# Side-chain changes in a nanobody designed against a CoA-binding domain

The site on this target, a CoA-binding domain-containing protein from Trichomonascaceae, poses a problem of mixed chemistry. Nonpolar side chains lie among charged ones across helices and loops, so a binder must cover greasy surface while accommodating groups that prefer water. All structures and binding changes here are computed, not measured.

Target sequence: MDSFFKANRVYAVAGASSNPSKFGYKVLKWYKDRNIPAVPINFRKEVILEIPSVEDVTQVPVKPGQDVAISVVSPPAVTQKMLESLDKAQGNVEAVWLQPGTYDQAVLALAQEKVPNVITDCILVKGDNYLPSKL

Starting nanobody sequence: QVQLVESGGGLVQAGGSLRLSCTASGYPFEYFELAWYRQAPGKERELVAAIDFAGRTDYADSVKGRFTISRDNTKNTVSLQMDSLKPEDTAVYYCNADVLIVEELDFRPFWGQGTQVTVSS

Folding the sequences together gives this model.
Amino acid sequence: MDSFFKANRVYAVAGASSNPSKFGYKVLKWYKDRNIPAVPINFRKEVILEIPSVEDVTQVPVKPGQDVAISVVSPPAVTQKMLESLDKAQGNVEAVWLQPGTYDQAVLALAQEKVPNVITDCILVKGDNYLPSKL
Amino acid sequence: QVQLVESGGGLVQAGGSLRLSCTASGYPFEYFELAWYRQAPGKERELVAAIDFAGRTDYADSVKGRFTISRDNTKNTVSLQMDSLKPEDTAVYYCNADVLIVEELDFRPFWGQGTQVTVSS
Repeated sequence: MDSFFKANRVYAVAGASSNPSKFGYKVLKWYKDRNIPAVPINFRKEVILEIPSVEDVTQVPVKPGQDVAISVVSPPAVTQKMLESLDKAQGNVEAVWLQPGTYDQAVLALAQEKVPNVITDCILVKGDNYLPSKL
Repeated sequence: QVQLVESGGGLVQAGGSLRLSCTASGYPFEYFELAWYRQAPGKERELVAAIDFAGRTDYADSVKGRFTISRDNTKNTVSLQMDSLKPEDTAVYYCNADVLIVEELDFRPFWGQGTQVTVSS
């Protein structure tokens, strides 16, 4: 029961996009459709699905007592740079969800070194399996 | 490449039933979101039913309760069961896929060639 979704956690989508054909748009929409607030990370600081984005992981707002979980939708080189900056995040990054196409072996190893919980399933296909049970 | 091939169209009397099928090939089917669209003569193509990666469905108001979309990931097929057919359901029905190309982090659309459904009074 090490769950990606839990209380007192800030969710972010690294590589969010305003373009509806992009994976990063669909991942942010997945969060929005399920009423799970998520901060889009987009270096252009666009407003995506009516949600203002921040330019990098260090700008994700985190309140006392919260930790951070990140769904990653970026090419391996960009993913690597994001992982290298996690020390500068405003809170502990406790989980990272690497979407298909976002990592190679080196990037996966770095994620596992930096973050206690690393998921490599596709959130669009299997994300509902990670949600708390519906009663 | 990705191909979508429809079957199952035809002529049916009002009140009858028809089942459309679409077989997908060319990329892993788990990365397909699928839909059926239809286009009547002189009208714009409209969404009929959609089914996402997790099997969640959505329907046009005009077909709710009469049509059922389903997917079979073992056969790489999406189907549309059409019950209680009406003359206004007469159209060419198109299989549509929005496919996640994981190497590009991008979705690309694909369409079948269409199959005719004719509902007589």

Residues are numbered sequentially along each chain, not by an antibody scheme. Each variant carries one mutation in the binder and is compared with its parent, the best design up to that point.

## 1. Phe53Val

Phe53, in the binder's CDR2, packs against the target's helical Leu124 and Val125. In our computational screen, Phe53Val is predicted to weaken binding greatly. The variant has no reliable docking arrangement and is dropped. Valine is nonpolar, but probably too short to reach the pair.

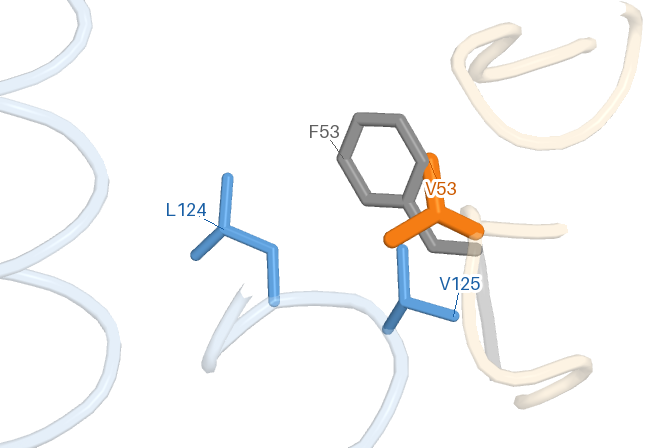
Phe53Val beside target Leu124 and Val125, with the old side chain gray, the new one orange and target residues blue. Here and below, any dashes link polar atoms that lie close in one sampled model; the text goes by what most predictions agree on, which may be fewer bonds.

## 2. Phe53Leu

Leucine now replaces the same ring over target Leu124 and Val125. The Phe53Leu variant is predicted to engage the target more strongly than the parent does, and becomes the new parent. Leu53 keeps both contacts. It reaches further than valine and may fit these aliphatic partners better than a flat ring.

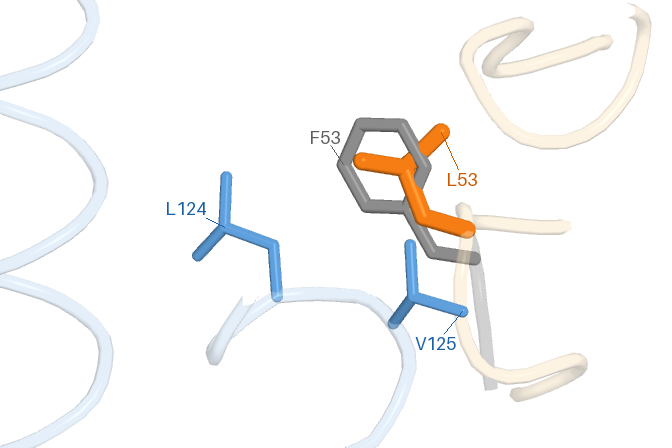
Phe53Leu with target Leu124 and Val125.

## 3. Leu105Ile

Leu105, in CDR3, lies against target Phe23, Ser74, Pro75 and Gly101, and forms a backbone hydrogen bond with Phe23. Judged against the parent, the Leu105Ile variant's predicted hold is much looser, so leucine stays.

Ile105 trades target Ser74 for Thr102 and loses the backbone bond. Binder Asp106 gains a hydrogen bond to the target's Phe23 backbone, but both it and binder Phe107 let go of target Ser21. Isoleucine branches at the β-carbon, next to the main chain, which plausibly shifts this whole stretch of loop.

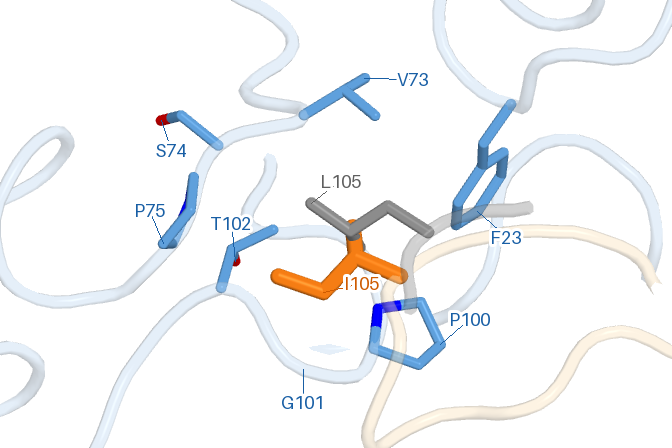
Leu105Ile among target Phe23, Ser74, Pro75, Gly101 and Thr102.

## 4. Leu53Trp

The parent's Leu53 rests on target Leu124 and Val125. Leu53Trp is predicted to weaken binding sharply and is not kept. Tryptophan touches the same two residues, so the contacts alone do not explain the loss. Its large, rigid indole may fit the available space poorly.

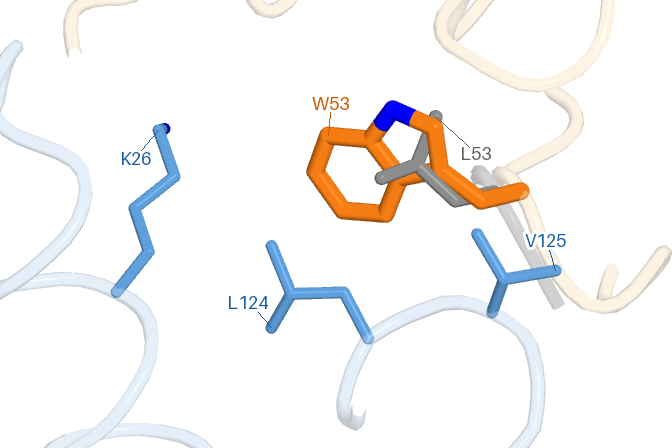
Leu53Trp near target Lys26, Leu124 and Val125.

## 5. Phe107Gln

Phe107, in CDR3, packs against target Ser21, Lys26 and Leu124, and its backbone hydrogen-bonds to that of Ser21. The Phe107Gln variant is predicted to engage the target far less strongly than the parent does, and is discarded. No convincing complex emerges. A flexible, polar amide probably cannot replace a ring that covers leucine and the hydrocarbon stem of lysine.

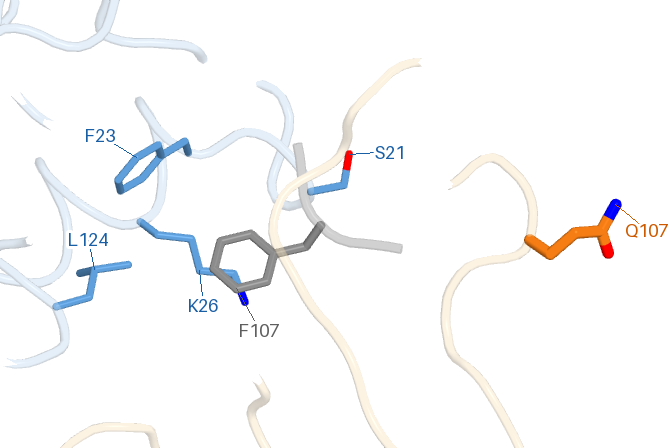
Phe107Gln, overlaid on the parent's pose, with target Ser21, Phe23, Lys26 and Leu124.

## 6. Asp106Ser

Asp106, in CDR3, hydrogen-bonds to target Ser21 and lies against target Lys22, forming a salt bridge with it. Relative to the parent, the Asp106Ser variant's modelled hold is firmer, and the mutation is carried forward.

Ser106 makes just a hydrogen bond to that lysine, so the gain is not evident from the contacts. One possibility is that the salt bridge does not repay the cost of stripping water from a carboxylate, a cost that is lower for a neutral side chain.

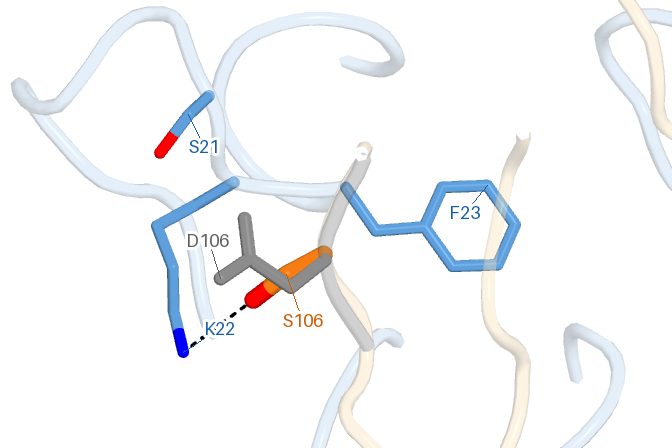
Asp106Ser with target Ser21, Lys22 and Phe23.

## 7. Tyr31Glu

Tyr31, in CDR1, packs against the target's loop residue Pro100. The screen predicts that Tyr31Glu weakens binding severely, so tyrosine is retained. The variant cannot be placed on the target with confidence. Aromatic rings stack well on proline, whereas glutamate would likely bring a charge against nonpolar surface.

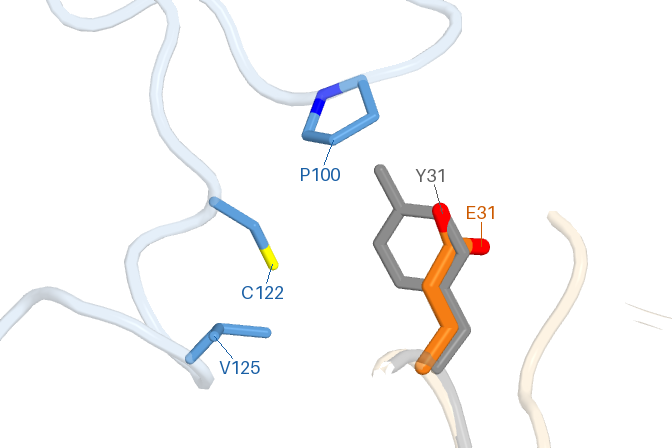
Tyr31Glu, overlaid on the parent's pose, near target Pro100, Cys122 and Val125.

## 8. Leu100Ser

The binder's Leu100, in CDR3, contacts target Phe23. The Leu100Ser variant is expected to engage the target much less strongly than the parent does, and is set aside. Its position on the target is uncertain. Small, polar serine presumably loses the close nonpolar fit that leucine makes with the ring.

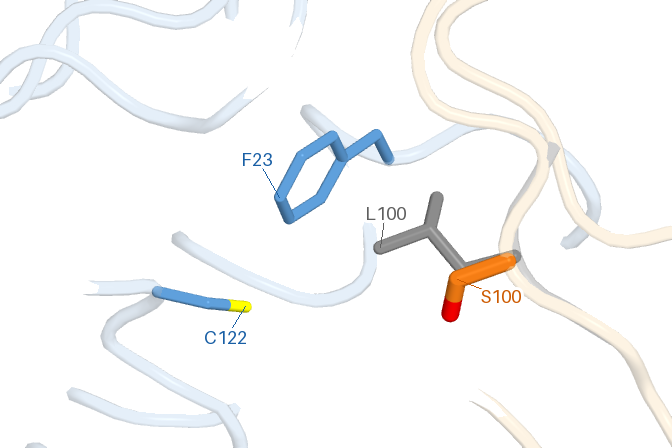
Leu100Ser, overlaid on the parent's pose, with target Phe23 and Cys122.

## 9. Phe107Asp

In the current parent, Phe107 touches target Phe23, Lys26 and Leu124 and keeps its backbone bond to Ser21. Judged against this parent, the Phe107Asp variant's predicted hold is far looser, so phenylalanine remains. No dependable binding mode is found. Aspartate could in principle pair with the lysine, but this result and that for glutamine suggest that nonpolar coverage matters more.

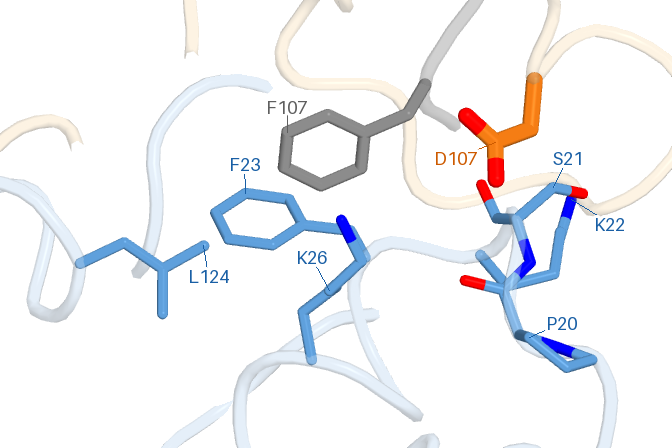
Phe107Asp, overlaid on the parent's pose, with target Ser21, Lys22, Phe23, Lys26 and Leu124.

## 10. Leu105Phe

Leu105 still contacts target Phe23, Ser74, Pro75 and Gly101, with its backbone bonded to Phe23. Leu105Phe is predicted to leave binding about unchanged, and the parent stands. The ring preserves all these interactions and also reaches target Val73 and Thr102, without evident benefit. Like leucine, phenylalanine is unbranched at the β-carbon, which suggests that shape near the backbone matters more here than bulk.

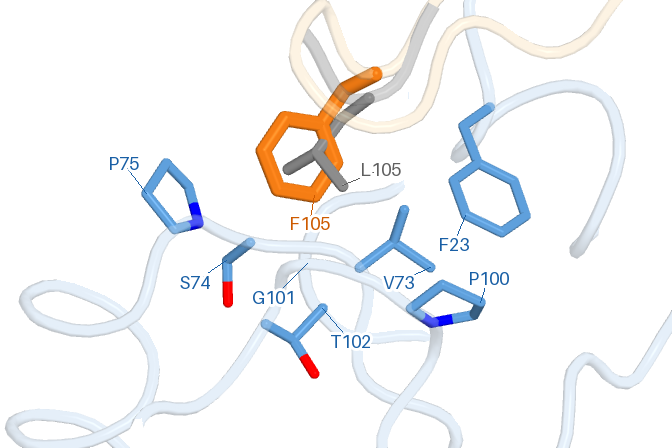
Leu105Phe among target Phe23, Val73, Ser74, Pro75, Gly101 and Thr102.

## 11. Leu100Trp

Tryptophan replaces the binder's Leu100, which packs against target Phe23. In the model, the Leu100Trp variant engages the target far less strongly than the parent does, and it is not pursued. It settles into no reliable arrangement. The indole probably crowds a space that serine underfills.

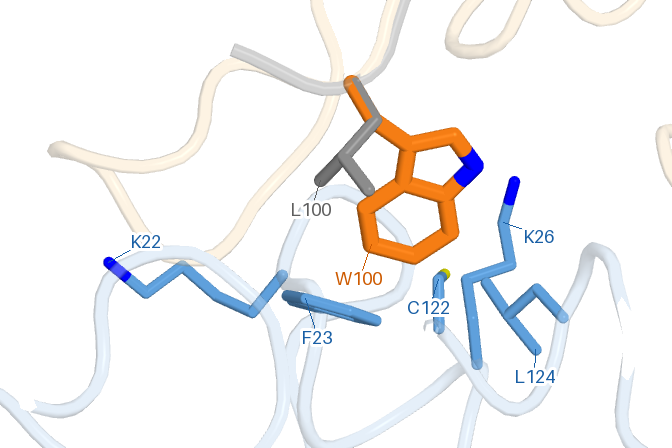
Leu100Trp, overlaid on the parent's pose, near target Phe23, Lys26, Cys122 and Leu124.

## 12. Asp98Thr

Asp98, in CDR3, forms a salt bridge with target Lys26. Compared with the parent, the Asp98Thr variant's predicted hold is neither clearly firmer nor looser, so aspartate stays. Thr98 makes no persistent contact with the target. The bridge appears dispensable, perhaps because binder Glu33 pairs with the same lysine in the parent.

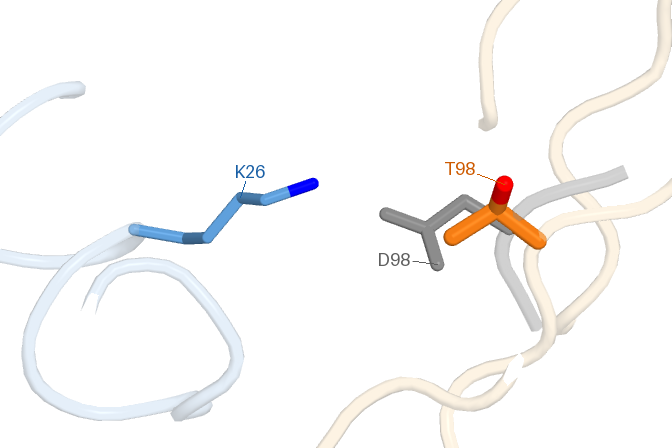
Asp98Thr with target Lys26.

## 13. Ser106His

The parent's Ser106 hydrogen-bonds to target Lys22. In the screen, Ser106His is predicted to leave binding essentially unchanged, and serine is kept. His106 hydrogen-bonds to target Ser21 and lies against both Ser21 and Lys22. Since histidine is larger but usually neutral, serine's advantage over aspartate may come from losing the charge rather than from being small.

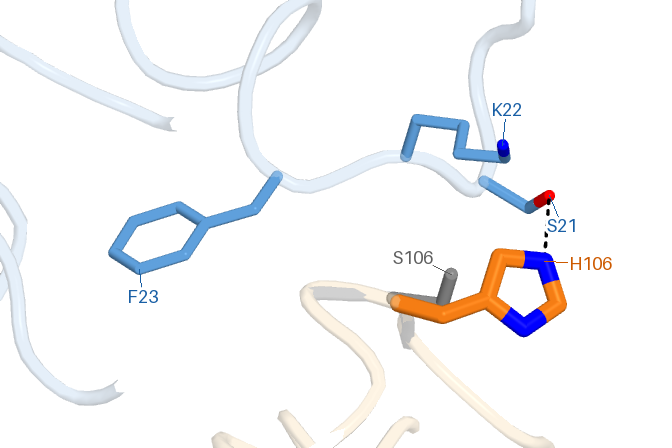
Ser106His with target Ser21, Lys22 and Phe23.

## 14. Leu53Ile

Leu53, which packs on target Leu124 and Val125, is exchanged for its isomer. The Leu53Ile variant is predicted to engage the target less strongly than the parent does, and is not adopted. Both contacts persist and the volume is the same, which points to shape. β-branching may hinder isoleucine and valine alike, with the shorter valine faring worse.

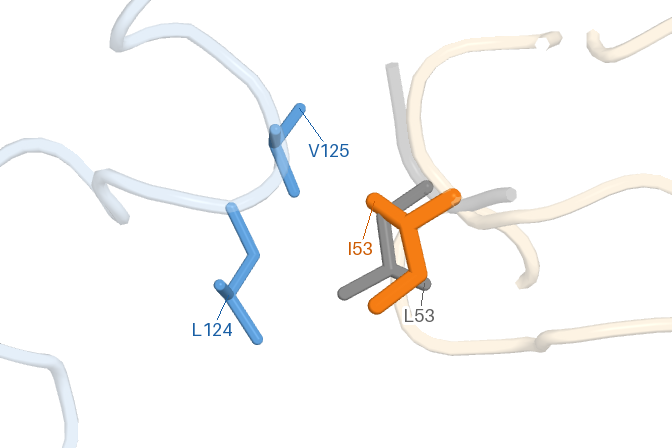
Leu53Ile with target Leu124 and Val125.

## 15. Ala54Gly

Ala54, in CDR2, forms a backbone-to-backbone hydrogen bond with target Leu124. Judged against the parent, the Ala54Gly variant's computed hold is firmer, making it the new parent. Gly54 keeps the same bond, so no new contact accounts for the gain. Glycine allows backbone angles that alanine disfavors and may let the loop make this bond with less strain.

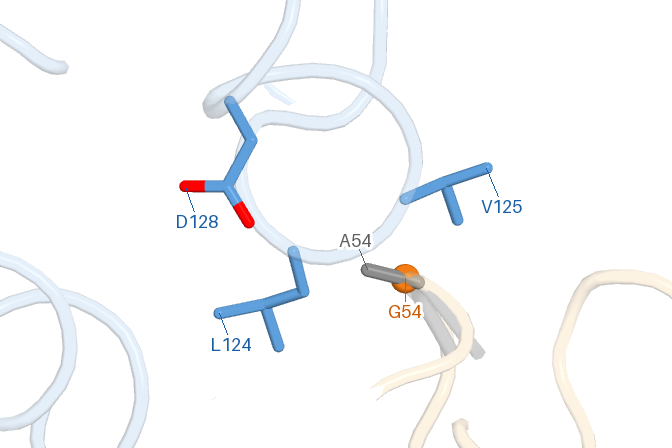
Ala54Gly near target Leu124, Val125 and Asp128.

## The best design

The best design combines Phe53Leu, Asp106Ser and Ala54Gly. It is predicted to bind far better than the starting nanobody, and its interface is modelled with confidence. In this complex, binder Ser106 rests against target Lys22 without the earlier hydrogen bond.

Final sequence: QVQLVESGGGLVQAGGSLRLSCTASGYPFEYFELAWYRQAPGKERELVAAIDLGGRTDYADSVKGRFTISRDNTKNTVSLQMDSLKPEDTAVYYCNADVLIVEELSFRPFWGQGTQVTVSS

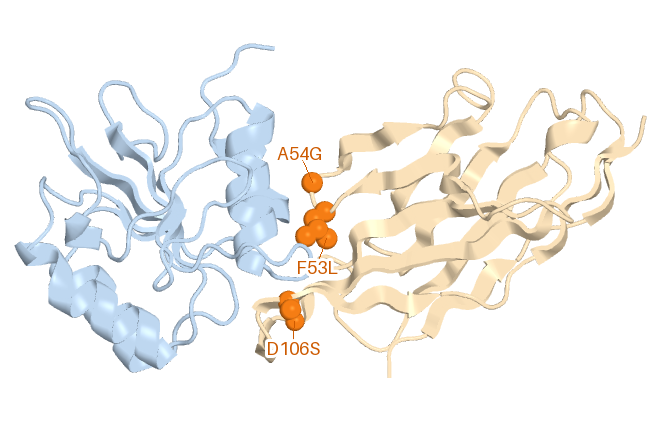
The whole final complex, with the target pale blue, the binder pale orange and side chains that differ from the start as orange spheres.

## What the target wants from a binder

The predictions favor well-fitted nonpolar side chains. Around target Phe23, they favor binder Leu100, Phe107, and leucine or phenylalanine at 105, with CDR3 backbone bonds to target Ser21 and Phe23 intact. Binder Tyr31 covers target Pro100. Against target Leu124 and Val125, leucine is the best residue tried at binder position 53, with glycine preferred to alanine at 54.

Charge pairing appears less important where it is tested. A neutral polar residue at binder position 106 suits target Lys22, and binder Asp98 can give way to threonine. The binder's Glu33 and Arg56 salt bridges, to target Lys26 and Asp128 respectively, remain untested, as does its Val102 contact with target Pro100.

The predictions argue against β-branching at binder positions 53 and 105, tryptophan at 53 and 100, and small polar or acidic substitutes for the packing residues, namely serine at 100, glutamate at 31 and aspartate at 107. Glutamine at 107 is similarly disfavored.